Interviewer: The target is a MarR family DNA-binding transcriptional regulator from Bacillaceae: MEHSLLDSSVGYLLNRTALNLNNLFARRLKDYNITPEQFVLITRLIEEEGISQKELALRSEKDPPGITRMLDNMLAKGLITKQHNDRRSLAIYLTEEARAIYKDLLIIEHQTMKDIINGLTEEQVNSLKTLLSQIKQNIGELV

The starting design is a 65-residue minibinder: MSEAGRRSREALRRLARLSREKVAELEERLARGEDPERTRRLLARWREAYEIALEILKDFPYLYS

Modelled complex:
């Protein structure tokens, strides 16, 4: 068994696990031409459509340049429309095309969640969520 | 439960309600013989949407809250 400083560190394990999960989800979404990050934006819009780009960035934890680029890509793919509600903001809406596939995306996301917790008890999953939430909070206080 | 969690659950409840309504509408159209091939495809998709919304709501406290 070989060890390095990185392989057993909490930080490295967390980062590699998140990247591997993202890659798995991306591979499963491939036939829909949707990235995992675009899935998050679609989900936020399902939760509340017609919100501003600024509000969508906040709810998706995206910085302004990142969300602009993603929304432009989604517009080009026919997943969203933008409508002016006043001089300073655009309201973001899902197209019927995006709505039509969303249940398929949900099936994939839900199955992926069940797959990655395979072999864990309900208590272990609840404990994991608590620990990750604490780590996320600690990081948020530093940035 | 967070505000984001509340929005997610409410969105899933809306999807379940909409899906149930669409299934009922499409079942009536199929019974009347309206565009049966297309109606059956839509019915299958809306039934699936209803089922996934309910499944996620059932798992929501465990997987998503």
């Amino acid at each position: 068994m070989e060890h390095s400083l990185l392989d057993s560190s909490v930080g490295y394990l967390l980062n590699r696990t998140a990247l591997n999960l993202n890659n798995l989800f991306a591979r499963r979404l491939k036939d829909y031409n949707i990235t995992p990050e675009q899935f998050v934006l679609i989900t936020r819009l399902i939760e509340e459509e017609g919100i501003s780009q600024k509000e969508l960035a906040l709810r998706s934890e995206k910085d302004p340049p990142g969300i602009t680029r993603m929304l432009d890509n989604m517009l080009a793919k026919g997943l969203i429309t933008k409508q002016h509600n006043d001089r300073r903001s655009l309201a973001i809406y899902l197209t019927e095309e995006a709505r039509a596939i969303y249940k398929d995306l949900l099936i994939i996301e839900h199955q992926t969640m069940k797959d990655i917790i395979n072999g864990l008890t309900e208590e272990q999953v609840n404990s994991l969520k608590t620990l990750l939430s604490q780590i996320k909070q600690n990081i948020g206080e530093l940035v | 439960m967070s505000e984001a969690g509340r929005r997610s659950r409410e969105a899933l409840r809306r999807l379940a309600r909409l899906s149930r309504e669409k299934v009922a509408e499409l079942e009536e159209r199929l019974a009347r013989g309206e565009d049966p091939e297309r109606t059956r495809r839509l019915l299958a998709r809306w039934r699936e949407a209803y089922e996934i919304a309910l499944e996620i709501l059932k798992d929501f406290p465990y997987l998503y809250s």

Where do they meet?

Designer: The binder's first helix lies against target Ile46 and Glu47. Its second runs along target Lys103, Leu106, Ile107 and His110, and its tail reaches target Ile117 and Lys129. These complexes are modelled, so structures and binding outcomes alike are predictions, not measurements.

Interviewer: Take that design as the reference. Does the binder swap Leu12Ala improve complementarity?

Designer: No, predicted binding is far worse. Leu12, on the first helix, only grazes target Leu106, yet the alanine mutant has no reliable placement. So slight a contact doesn't explain the loss.

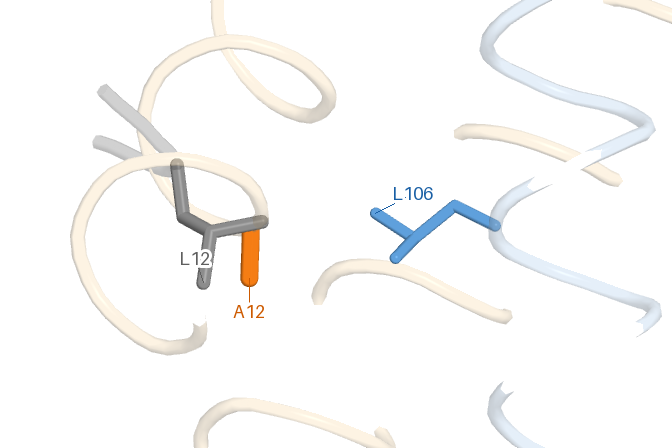
Leu12Ala near target Leu106, with the old side chain gray, the new one orange and target residues blue. These views use one predicted model apiece and draw its polar contacts as dashes; some don't hold up in repeat predictions, and the text doesn't count them.

Interviewer: If we make Ser8Phe, do we lose affinity?

Designer: No, we gain predicted affinity. This first-helix position trades a hydrogen bond to target Glu47 for packing against target Thr43 and Leu106. Covering that nonpolar surface is probably worth more than the bond. This mutant becomes the reference.

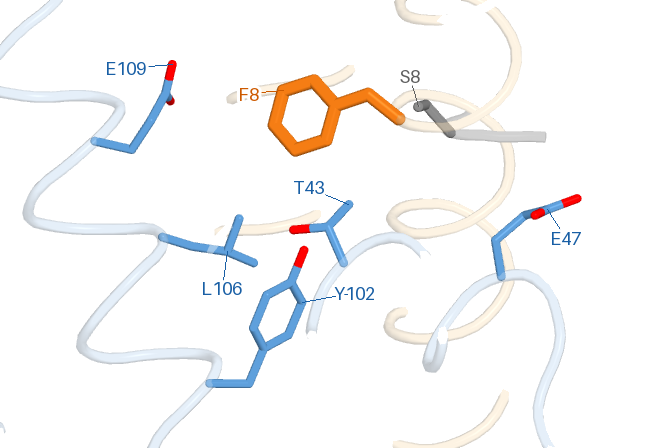
Ser8Phe with target Thr43, Glu47 and Leu106.

Interviewer: How would Ile52Val change engagement with the target?

Designer: It greatly weakens predicted engagement. Ile52, on the second helix, nestles among target Lys103, Leu106, Ile107 and His110. Valine is just one carbon smaller, but no convincing complex emerges, suggesting that the space needs filling.

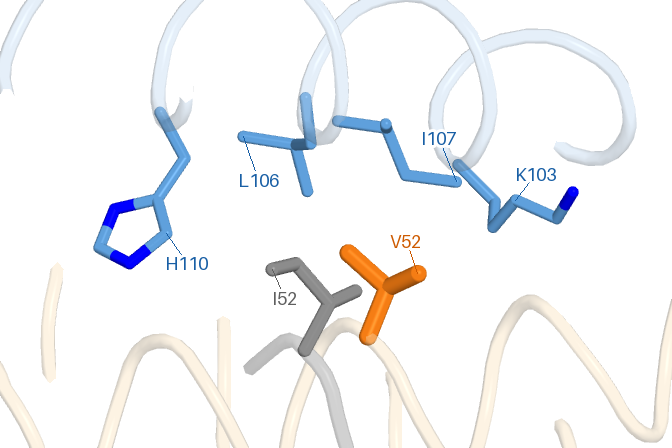
Ile52Val among target Lys103, Leu106, Ile107 and His110.

Interviewer: Is Tyr64Val a gain-of-affinity swap?

Designer: No, it sharply reduces computed affinity. Tyr64, ending the second helix, lies against target Glu109, His110 and Met113 and hydrogen-bonds to the glutamate and histidine. Valine has neither ring nor hydroxyl, and the binder's position becomes uncertain.

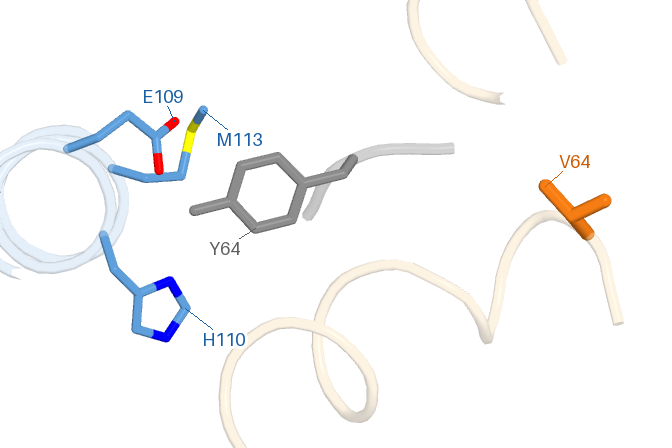
Tyr64Val laid onto the earlier design's pose, beside target Glu109, His110 and Met113.

Interviewer: Does Ile52Trp compromise binding relative to the reference?

Designer: Yes, predicted binding suffers badly. Isoleucine's fit around target Leu106 and Ile107 gives way to no dependable arrangement. With smaller and larger side chains both losing, the site appears selective for shape.

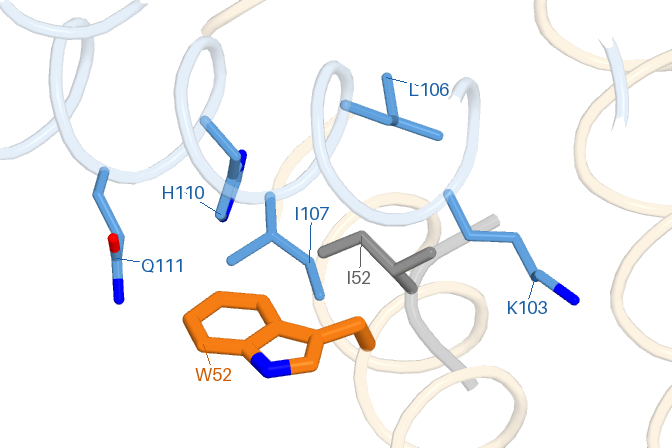
Ile52Trp with target Lys103, Leu106, Ile107 and His110.

Interviewer: Would you expect Glu10Arg to destabilise the complex?

Designer: No, I'd expect it to be stabilised. Glu10, on the first helix, rests against target Glu47, acid beside acid. Arginine keeps the contact and adds a salt bridge, the likely source of the gain. The swap joins Phe8 in the reference.

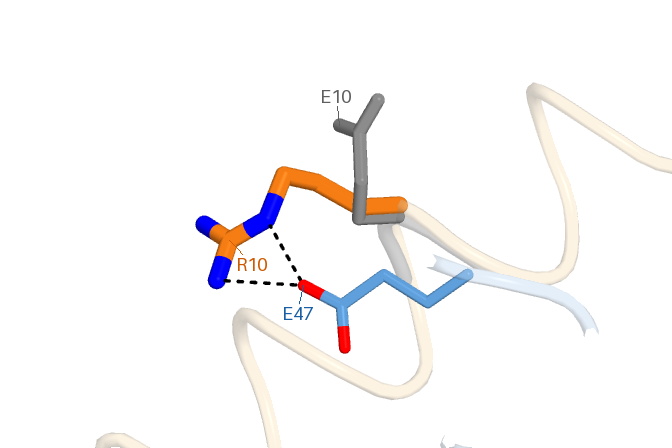
Glu10Arg beside target Glu47.

Interviewer: Does Arg14Glu make the interface more complementary?

Designer: No, modelled binding worsens greatly. Arg14, on the first helix, hydrogen-bonds to the backbone of target Ile46. Glutamate cannot donate that bond and merely brushes target Ile46 and Glu47. Its charge probably suits this acidic patch poorly too.

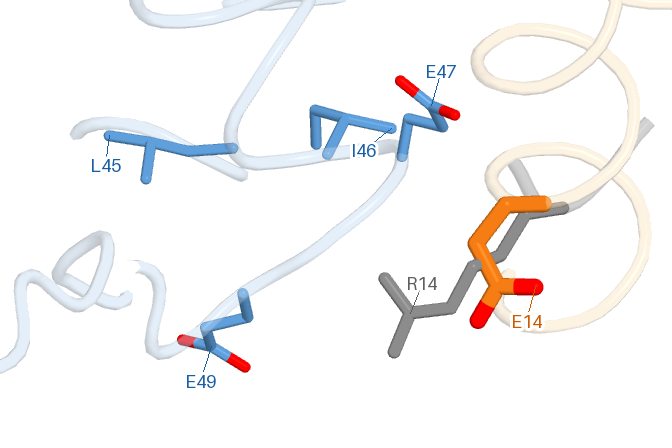
Arg14Glu with target Ile46, Glu47 and Glu49.

Interviewer: Do we lose affinity with Ile56Phe?

Designer: Yes, predicted affinity falls steeply. Ile56, on the second helix, sits against target Leu106 and His110. With phenylalanine the binder finds no clear seat, perhaps because the rigid ring fits poorly there.

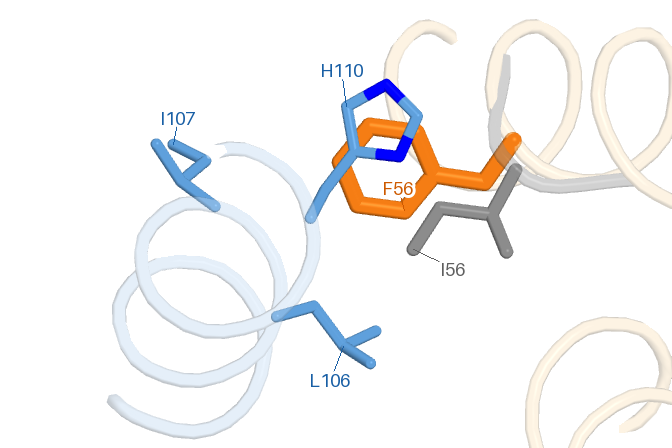
Ile56Phe with target Leu106, Ile107 and His110.

Interviewer: What would Arg45Trp do to engagement?

Designer: It weakens computed engagement. Both side chains touch target Ala100 and Lys103 from the second helix, but tryptophan loses arginine's hydrogen bond to the Ala100 backbone. That may outweigh removing a positive charge beside the lysine.

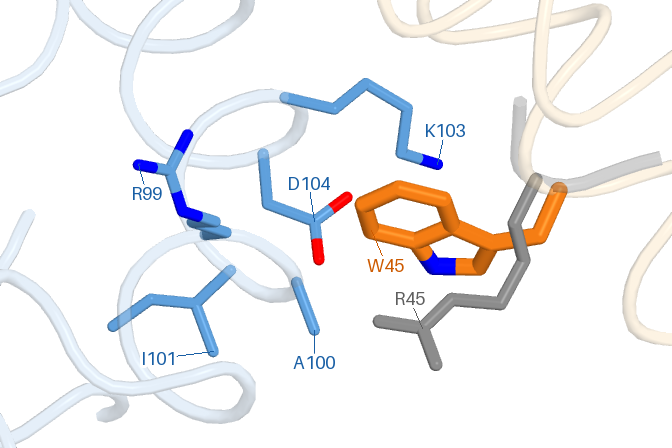
Arg45Trp with target Ala100, Lys103 and Asp104.

Interviewer: Does Ile56Glu bring a gain in affinity?

Designer: No, predicted affinity drops heavily, and there is no trustworthy bound arrangement. Putting a charge where isoleucine covers target Leu106 is probably costly.

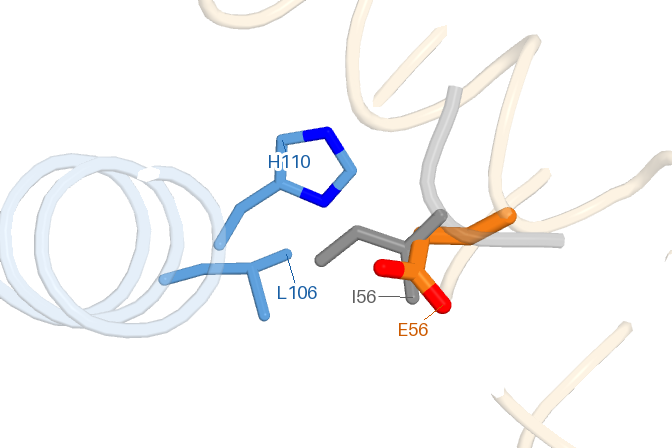
Ile56Glu beside target Leu106 and His110.

Interviewer: Is binding compromised by Tyr64Phe?

Designer: Yes, severely in the prediction. The ring still meets target Glu109, His110 and Met113, but the hydrogen bonds disappear, as does binder Glu55's salt bridge to target Lys114. Since only the hydroxyl is removed, it seems central to this contact.

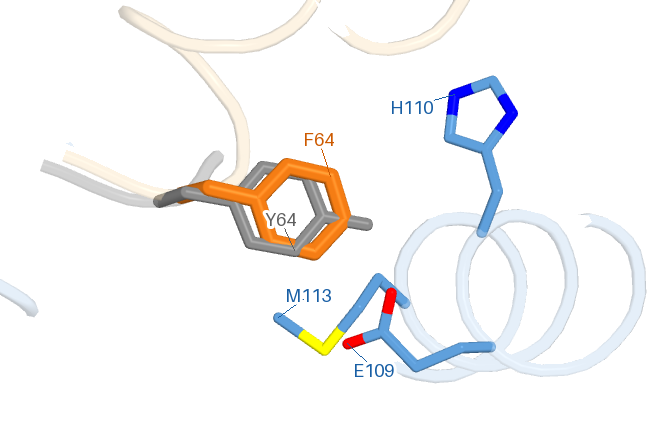
Tyr64Phe with target Glu109, His110 and Met113.

Interviewer: Would Tyr62Trp destabilise the complex?

Designer: Yes, it is predicted to be far less stable. Near the second helix's end, either residue touches target Ile117, Glu122 and Val125 and hydrogen-bonds through its backbone to target Lys129. Packing elsewhere shifts, with gains at binder Phe60 and Leu63 and losses at binder Arg7, Ala11 and Arg45, but the contacts don't clearly explain so large a drop.

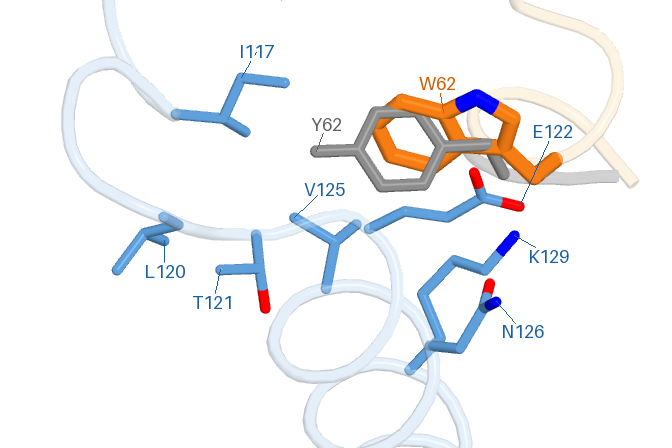
Tyr62Trp with target Ile117, Glu122, Val125 and Lys129.

Interviewer: Does Tyr64Gln improve the fit to the target?

Designer: No, computed binding is much worse, with no settled placement. Glutamine can form hydrogen bonds, but apparently cannot replace tyrosine's combination of ring and hydroxyl against target Glu109, His110 and Met113.

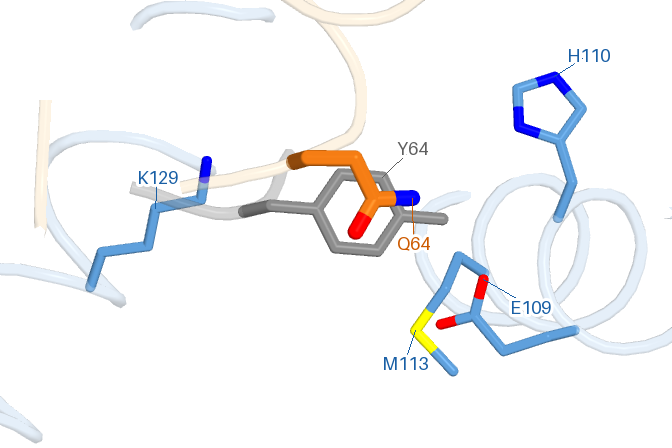
Tyr64Gln with target Glu109, His110, Met113 and Lys129.

Interviewer: If we make Arg45Ala, does it cost affinity?

Designer: Yes, predicted affinity falls. Alanine scarcely reaches target Lys103 and gives up both packing and hydrogen bonding with target Ala100. As with tryptophan, the missing backbone bond may contribute.

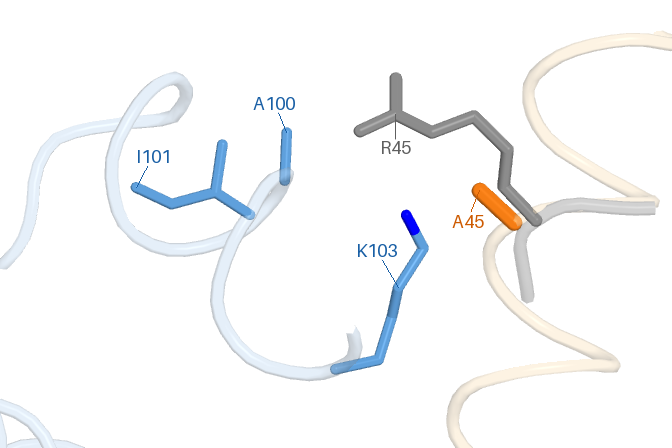
Arg45Ala near target Ala100 and Lys103.

Interviewer: How does Leu15Tyr affect engagement?

Designer: It strengthens predicted engagement. Leu15, on the first helix, touches target Tyr102. Tyrosine extends that packing to target Ile46, Lys103 and Leu106 and hydrogen-bonds to the target backbone at Arg99 and Lys103. Salt bridges also appear from binder Arg14 to target Glu49 and binder Lys22 to target Glu96. Together these plausibly outweigh binder Arg45 losing its hold on target Ala100. This mutant is now the reference.

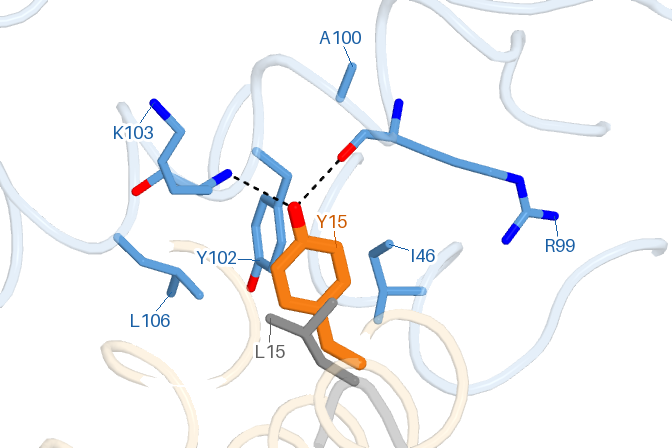
Leu15Tyr among target Ile46, Arg99, Tyr102, Lys103 and Leu106.

Interviewer: Does Ile56His compromise binding against that reference?

Designer: Yes, modelled binding is weaker. Histidine retains contact with target Leu106 and His110 and adds a hydrogen bond to the Leu106 backbone, but binder Tyr64 loses its bond to target His110. A branched, nonpolar side chain still seems to fit best.

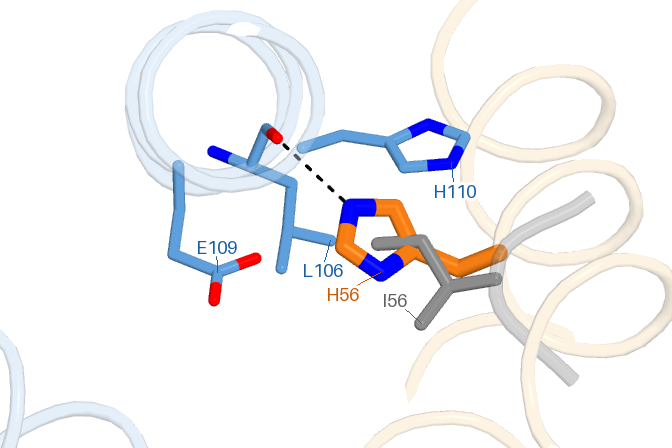
Ile56His with target Leu106, Glu109 and His110.

Interviewer: Would you expect Leu63His to make the complex less stable?

Designer: Yes, it is predicted to be destabilised. At the second helix's end, histidine keeps leucine's contact with target Ile117 and adds target Lys114. However, binder Arg14 loses its salt bridge to target Glu49, and binder Ile52 its packing with target Leu106, which may account for the decline.

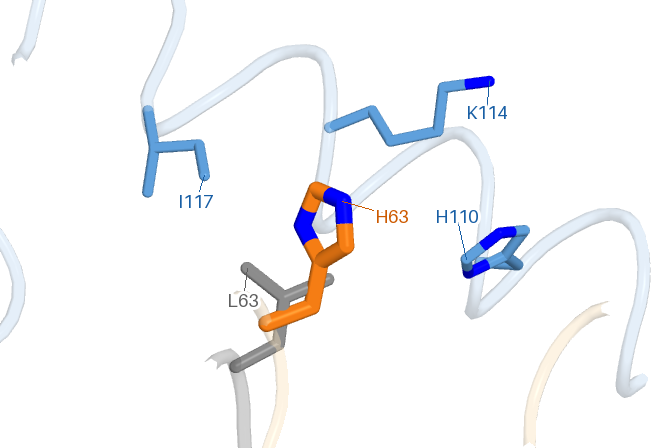
Leu63His with target His110, Lys114 and Ile117.

Interviewer: Does Leu63Tyr improve complementarity?

Designer: No, predicted binding is about the same. Tyrosine reaches target His110, Met113 and Lys114 as well as Ile117, but the broader contact brings no evident benefit. The reference keeps leucine.

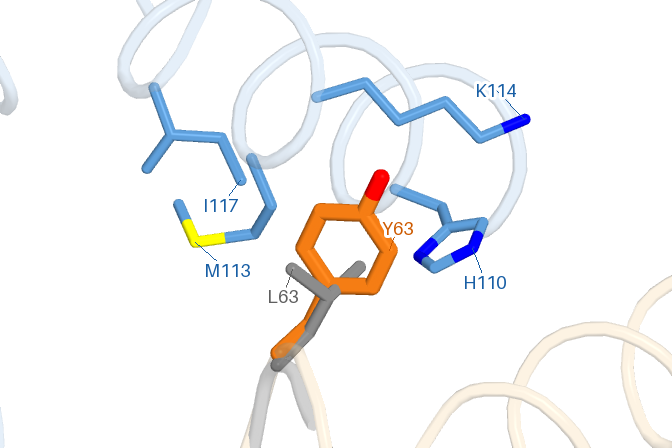
Leu63Tyr with target His110, Met113, Lys114 and Ile117.

Interviewer: Which design ranks best overall?

Designer: The one carrying Ser8Phe, Glu10Arg and Leu15Tyr, with a confidently modelled interface and far better predicted binding than the start: MSEAGRRFRRALRRYARLSREKVAELEERLARGEDPERTRRLLARWREAYEIALEILKDFPYLYS

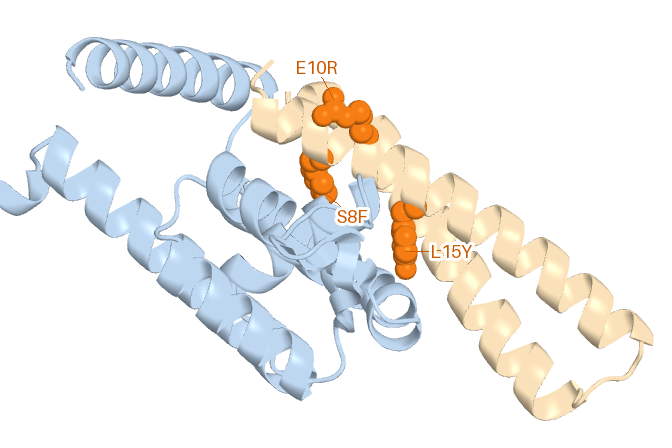
The final complex, with the target pale blue, the binder pale orange and the Ser8Phe, Glu10Arg and Leu15Tyr side chains as orange spheres.

Interviewer: So what does this target want from a binder?

Designer: On the binder's first helix, the predictions favor aromatic Phe8 and Tyr15 around target Leu106, with the tyrosine also bonding to the target backbone, and leucine over alanine at position 12. They favor positive Arg10 and Arg14 facing target Glu47 and Glu49, so avoid glutamate at either position.

On the second helix, they favor branched, nonpolar Ile52 and Ile56 against the target stretch from Lys103 to His110. Avoid shrinking or enlarging the former, or putting a ring or acid at the latter. At binder position 45, arginine is preferred to tryptophan or alanine.

Near the tail, they favor binder Tyr64 with both ring and hydroxyl, and tyrosine over tryptophan at position 62. Position 63 accepts leucine or tyrosine, but does less well with histidine.